The target is a coil-containing protein from an unclassified member of the Caudoviricetes, the tailed phages, and the sequence used here may be just one domain of it. The binding site is a helical surface that mixes arginines and glutamates with nonpolar side chains, and the binder is a nanobody.

Target sequence: MKIKPAIRTEKEIEQIVAGVGGTWVKARNARKKLTDWSNALLEEEINLQRSMIRKSRADGAKEGDLRCHFAEITRLELQKL

Starting nanobody: QVQLVESGGGVVQAGGSLRLSCAASGSTSSDKIIAWYRQAPGNVRRLVAAIDTRFNIINYEDSVRGRFTISRDNAENTVSLQMNSLKPEDTAIYYCNVLVLDDDGRITRSSWGQGTQVTVSS

Structure prediction before any mutation:
Amino acid sequence: MKIKPAIRTEKEIEQIVAGVGGTWVKARNARKKLTDWSNALLEEEINLQRSMIRKSRADGAKEGDLRCHFAEITRLELQKL
Amino acid sequence: QVQLVESGGGVVQAGGSLRLSCAASGSTSSDKIIAWYRQAPGNVRRLVAAIDTRFNIINYEDSVRGRFTISRDNAENTVSLQMNSLKPEDTAIYYCNVLVLDDDGRITRSSWGQGTQVTVSS
């Protein structure tokens, strides 16, 4: 089974790394790769929220109407490893 | 540059309480995410609680929900973590983190405090 890019918690990453086996170098490299994938996907979602903020402002939205976008950015930033 | 000063750590018996404070100097008008993280020996640093200053959105780690309360004082530019019903597993170095945001929600600065030790004895 191939491991796919996904947003993952640290616990999920450590479970996958434990299943890889081998040397500490192999485990370290797998952990870094999985962490980088998760953080990259989180950043993509954050950038989507930022583009929605810019579009909403161009359409005349009030700052209070942007709460959901900023809340999602906060949630996503706090998930980064 | 934002400077962070943590205080309030110490040694307490299980079931006790502590209140941590994080004072941020240099900015009172910027949007921020202010968070507490903790790191136990041999473990990675993990989120405990966070609050944003724009909408007061609060996030807690599940293991502390109902026991810890994050709050802020706008006039003092401080964020506090009230820790009740402390358990030995809460023993860690607690770090304050500030993420400064621009109007588009981009992080323009990230700062960490030096950490404060919390030790919960049985």

All structures and binding effects here are model predictions, so experiments might show something different. Residues are numbered sequentially along each chain, not by an antibody scheme. Each mutant is made from the template, meaning the best design so far.

We begin in CDR3, where the binder's Arg106 rests against the target's Arg50, one positive charge beside another. Can you tell me whether the Arg106Lys mutant is predicted to bind less or more avidly than the starting template? More avidly, and it becomes the template. Lys106 still lies against Arg50, but the charges are no longer so close. That may ease repulsion in this version of the loop, although lysine is positive too.

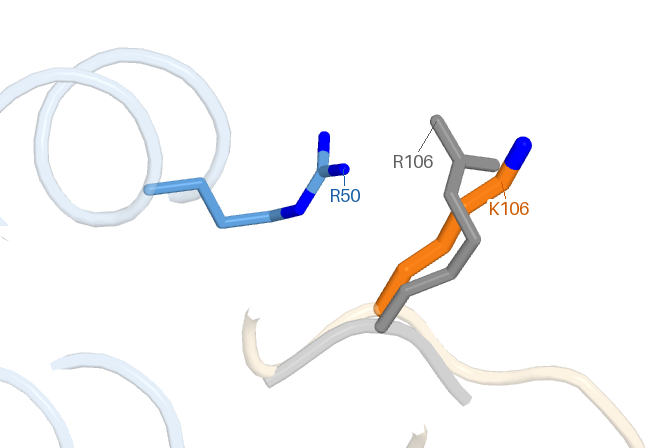
Arg106Lys beside the target's Arg50, with the old side chain in gray, the new one in orange and the target in blue. Each close-up shows one of several predicted models, with close polar atoms joined by dashes; the text goes by what most predictions agree on, which may be fewer bonds.

The binder's Asp104 forms a salt bridge with the target's Arg57, touches its Arg54 and makes a backbone hydrogen bond to its Arg50. Does Asp104Ile strengthen the nanobody's hold? Yes, predicted binding strengthens, and this mutation joins Lys106 in the template. The salt bridge is gone, but Ile104 settles against the target's Ile53 and Arg54, while the binder's Gly105 now makes a backbone hydrogen bond to Arg50. Arginine has a hydrocarbon stem as well as a charged tip, and covering such nonpolar surface is plausibly worth more here than an ion pair that competes with water.

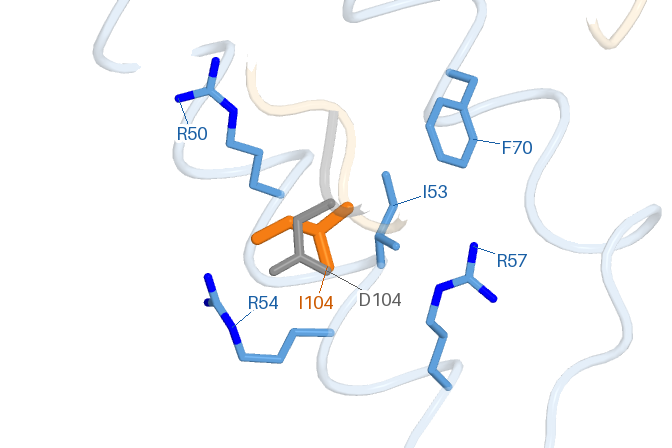
Asp104Ile with the target's Arg50, Ile53, Arg54, Arg57 and Phe70.

In CDR1, the binder's Ile33 sits against the target's Thr74. Would you say Ile33Arg raises binding? It doesn't; it lowers predicted binding, and Ile33 stays. Arg33 gains a hydrogen bond to Thr74 and a salt bridge with the target's Glu77, but the binder's Ile107 loses its contact with that glutamate. The new polar bonds apparently fail to repay the loss of a compact nonpolar fit.

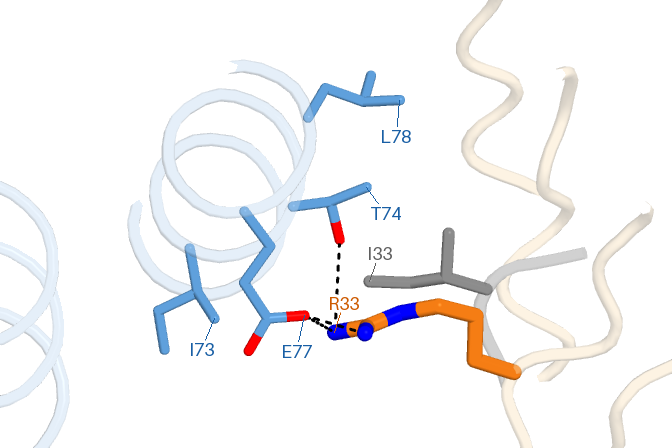
Ile33Arg with the target's Ile73, Thr74, Glu77 and Leu78.

Ile33Leu replaces that same neighbor of the target's Thr74 with its isomer. Could you tell me whether this tends to improve or spoil binding? In the prediction it seems to do neither, so the template is unchanged. Leu33 keeps the Thr74 contact and also reaches the target's Leu78. The position seems to accept either branching pattern, and the added contact brings no evident benefit.

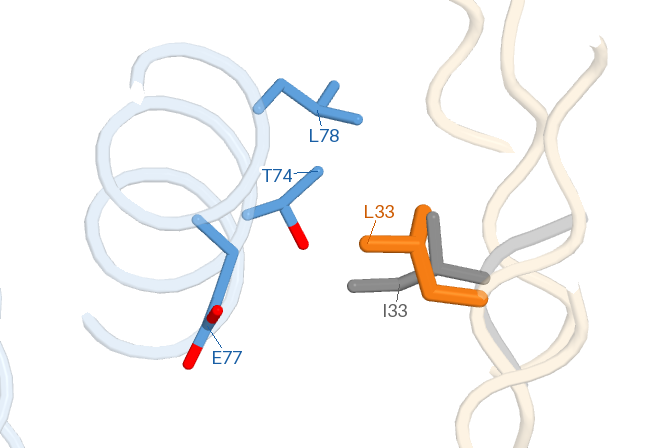
Ile33Leu with the target's Thr74, Glu77 and Leu78.

Nearby, the binder's Asp31 has no lasting contact with the target. Do you expect the Asp31Asn mutant to bind less or more avidly than the template? About equally avidly, by the model's estimate, and Asp31 is retained. Asn31 only grazes the target's Phe70, so this position is probably too peripheral for its charge to matter much.

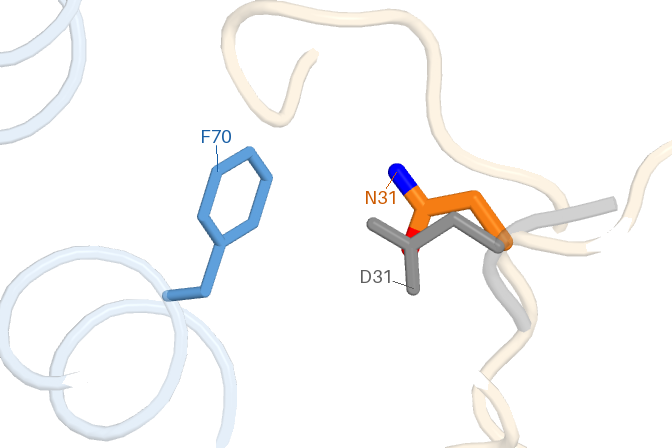
Asp31Asn with the target's Phe70.

Return to the binder's Ile33, lying against the target's Thr74. Does Ile33Asn strengthen the hold on the target? No, predicted binding gets far weaker, and the mutant is set aside. Asn33 makes no stable contact, and the binder's Ala50 parts from the target's Leu78. New contacts from the binder's Arg46 to the target's Leu81, and from its Asn59 to Thr74, do not compensate. Taken with arginine and leucine, this suggests that position 33 needs nonpolar bulk, which a short amide supplies poorly.

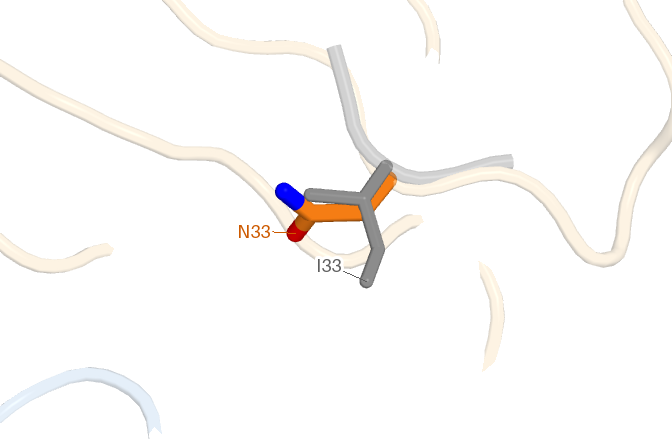
Ile33Asn, with the old binder laid onto the new pose and no target residue near enough to draw.

In CDR3, the binder's Asp103 makes a backbone hydrogen bond to the target's Arg57. Would you say Asp103Asn raises binding? It doesn't; computed binding is flat, and the template stands. Asn103 makes the same bond. Because that bond involves the backbone, it presumably has little need of a negative side chain, even beside an arginine.

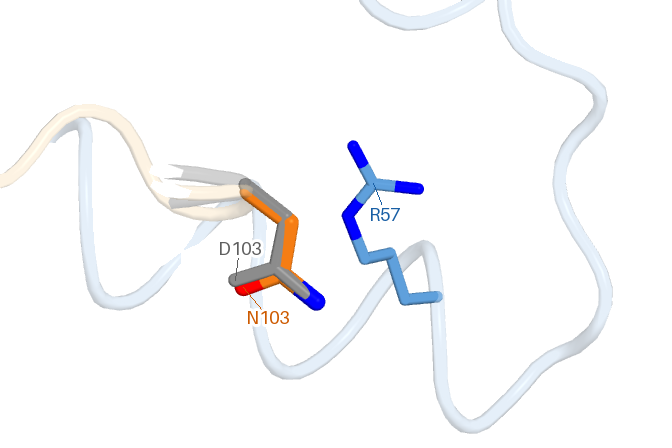
Asp103Asn with the target's Arg57.

In CDR2, the binder's Phe55 lies against the target's Arg67 and Phe70. Can you tell me whether Phe55Asp tends to improve or spoil binding? It is predicted to spoil it badly, so Phe55 stays. The model cannot place this mutant on the target with confidence, which leaves no new contacts to interpret. A small carboxylate could in principle pair with arginine, but it probably cannot replace the broad surface that a ring offers to these two residues.

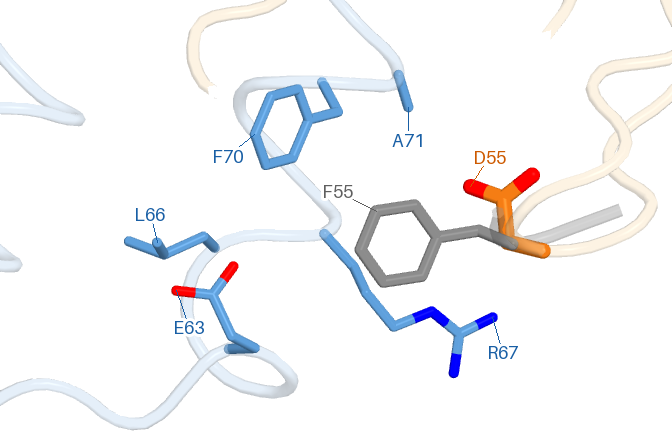
Phe55Asp with the target's Glu63, Leu66, Arg67, Phe70 and Ala71.

Asp31Glu adds a carbon to the binder's Asp31, which has no steady partner on the target. Should this mutant bind less or more avidly than the template? About equally avidly in the prediction, and it is not carried forward. Glu31 finds no steady partner either, which fits a position at the margin of the interface.

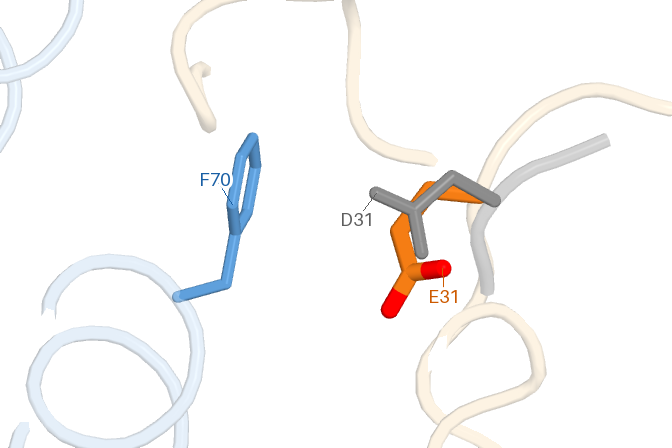
Asp31Glu with the target's Phe70.

The binder's Asp52, in CDR2, just brushes the target's Thr74. Does Asp52Tyr strengthen the nanobody's grip? Yes, modelled binding is stronger, and the template now carries Tyr52 along with Ile104 and Lys106. The tyrosine rests against the target's Phe70, which the binder's Phe55 also touches. The likely gain comes from exchanging a little-used charge for a ring that covers more of this aromatic surface.

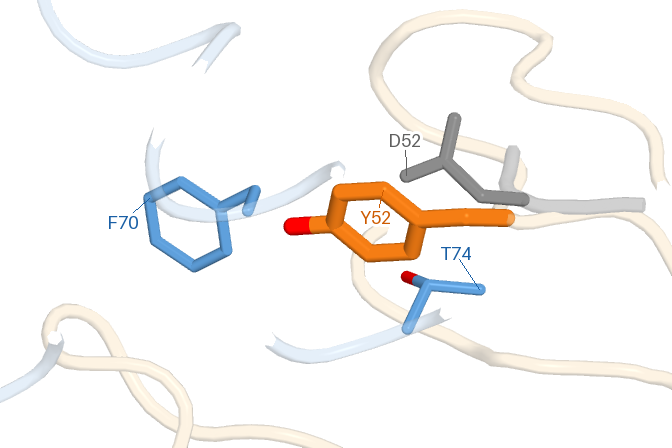
Asp52Tyr with the target's Phe70 and Thr74.

From CDR3, the binder's Asp102 makes only glancing contact with the target's Phe70. Would you say Asp102Asn raises binding? It doesn't; predicted binding is level, and Asp102 remains. Asn102 touches Phe70 just as lightly, so removing the charge without adding contact seems to achieve little.

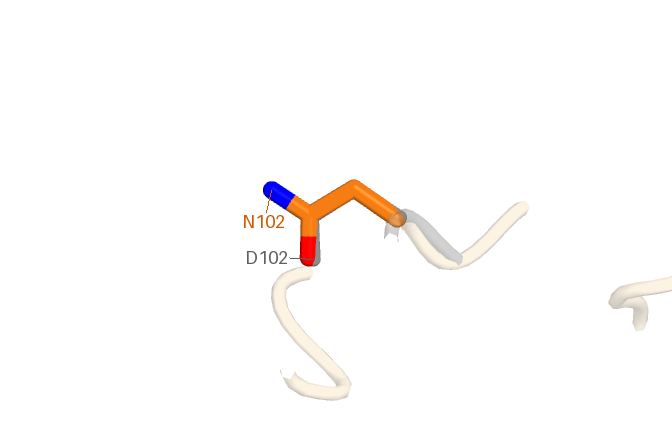
Asp102Asn, with no target residue near enough to draw.

Next door, the binder's Leu101 also only skims the target's Phe70. Could you tell me whether Leu101Pro tends to improve or spoil binding? It spoils predicted binding severely, and the template keeps its leucine. Pro101 has no stable contact, and the effects spread: the binder's Ile104 loses the target's Ile53, and its Phe55 loses the target's Glu63. Proline restricts the backbone and lacks an amide hydrogen, so it may reshape CDR3 and shift how the whole nanobody sits.

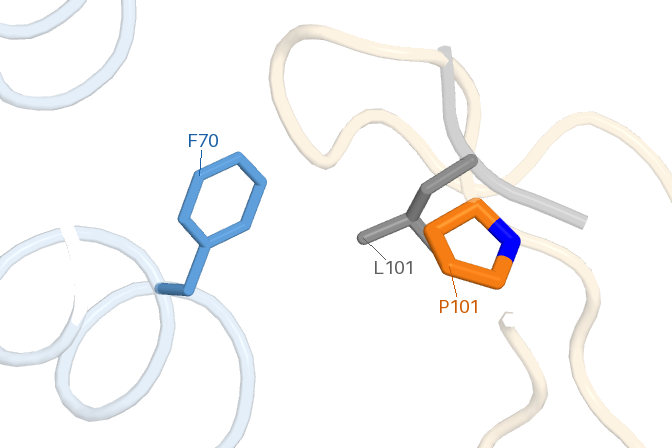
Leu101Pro with the target's Phe70.

The binder has its own Arg54, in CDR2, which leans on the target's Glu63 and forms a salt bridge with it, while lying near the like charge of the target's Arg57. Will the Arg54Lys mutant bind less or more avidly than the template? About equally avidly, as computed, so the arginine stays. Lys54 fits less closely against Glu63 but keeps both the salt bridge and the positive neighbor. The balance of attraction and repulsion probably changes little.

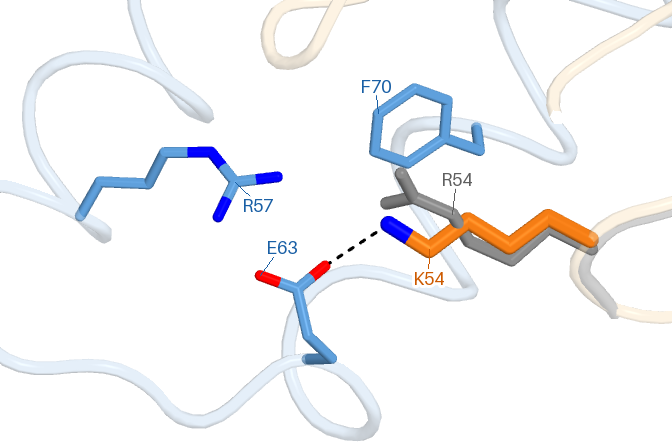
The binder's Arg54Lys with the target's Arg57, Glu63 and Phe70.

Asp31Asn comes up again, now on the template containing Tyr52, where the binder's Asp31 still lacks a stable contact. Does it strengthen the hold in this setting? No, predicted binding stays roughly where it was, and the template is unchanged. Asn31 again just grazes the target's Phe70, so the tyrosine on that ring seems to give position 31 no new role.

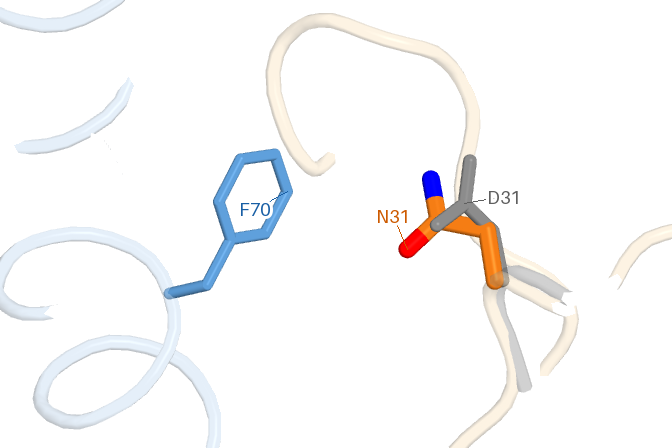
Asp31Asn on the Tyr52 template, with the target's Phe70.

In the current template, the binder's Phe55 contacts the target's Glu63, Arg67 and Phe70. Would you say Phe55Pro raises binding? It doesn't; it lowers modelled binding, and Phe55 is kept. Pro55 reaches only Arg67. The binder's Ile57 also loses its contact with that arginine, and its framework residue Val44 parts from the target's Glu10. Proline may disturb the loop, but since aspartate fares poorly too, loss of the large aromatic side chain is the simplest shared explanation.

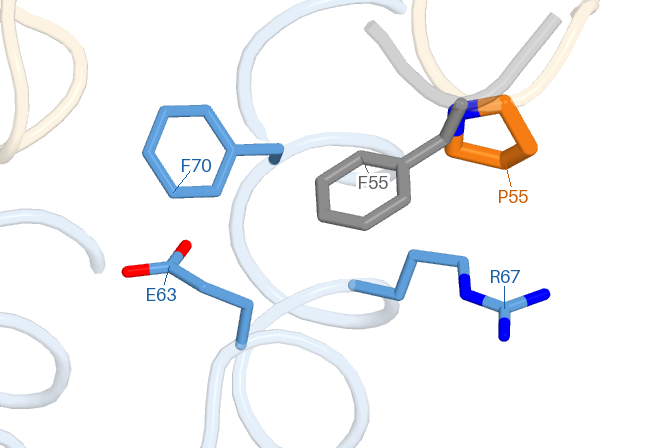
Phe55Pro with the target's Glu63, Arg67 and Phe70.

The binder's Lys106 lies against the target's Arg50, and Lys106Arg restores the original residue. Can you tell me whether this tends to improve or spoil binding? By prediction it seems to do neither, and Lys106 remains. Arg106 touches Arg50, this time without the close approach of charges seen at the start. Perhaps the mutations adopted since then, such as nearby Ile104, let it sit differently. The earlier advantage of lysine thus appears to depend on its surroundings.

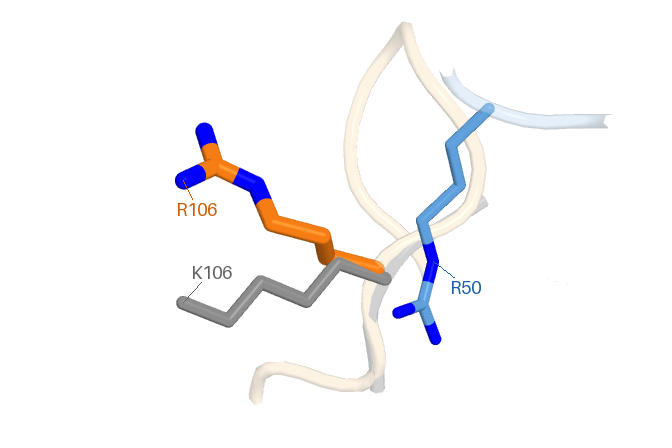
Lys106Arg with the target's Arg50.

The best design overall is Asp52Tyr/Asp104Ile/Arg106Lys. It is predicted to bind far better than the starting nanobody, and its interface is modelled with confidence.

Final nanobody: QVQLVESGGGVVQAGGSLRLSCAASGSTSSDKIIAWYRQAPGNVRRLVAAIYTRFNIINYEDSVRGRFTISRDNAENTVSLQMNSLKPEDTAIYYCNVLVLDDIGKITRSSWGQGTQVTVSS

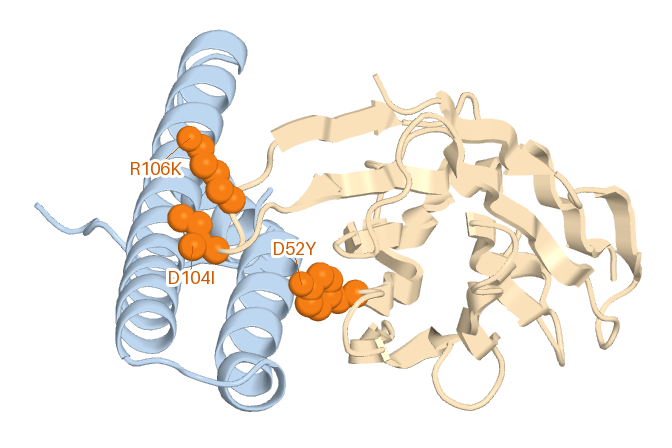
The whole final complex, with the target in pale blue, the binder in pale orange and the side chains from Asp52Tyr/Asp104Ile/Arg106Lys as orange spheres.

What, then, does this target want from a binder? Despite its many charges, the predictions favor nonpolar contact at the key positions. They favor aromatic rings at binder positions 52 and 55 against the target's Phe70, with Phe55 also covering its Glu63 and Arg67. They favor isoleucine or leucine at position 33 against the target's Thr74, and isoleucine at 104 against its Ile53 and Arg54.

Around these, either arginine or lysine at binder position 54 can pair with the target's Glu63, and lysine at 106 does at least as well as arginine beside its Arg50. Positions 31, 102 and 103 tolerate the conservative mutations tried. The binder's Val44 and Arg46 meet the target's Glu10, and its Leu47, Ala50 and Asn59 gather around the target's Leu78, although no mutant tests these residues directly.

The predictions argue against polar or charged replacements at position 33, against giving up the ring at 55, and against proline at 101, where a residue that hardly meets the target may still hold its loop in shape. They also caution against choosing a side chain for its salt bridge alone, since at both 33 and 104 isoleucine is favored over the residue that makes one.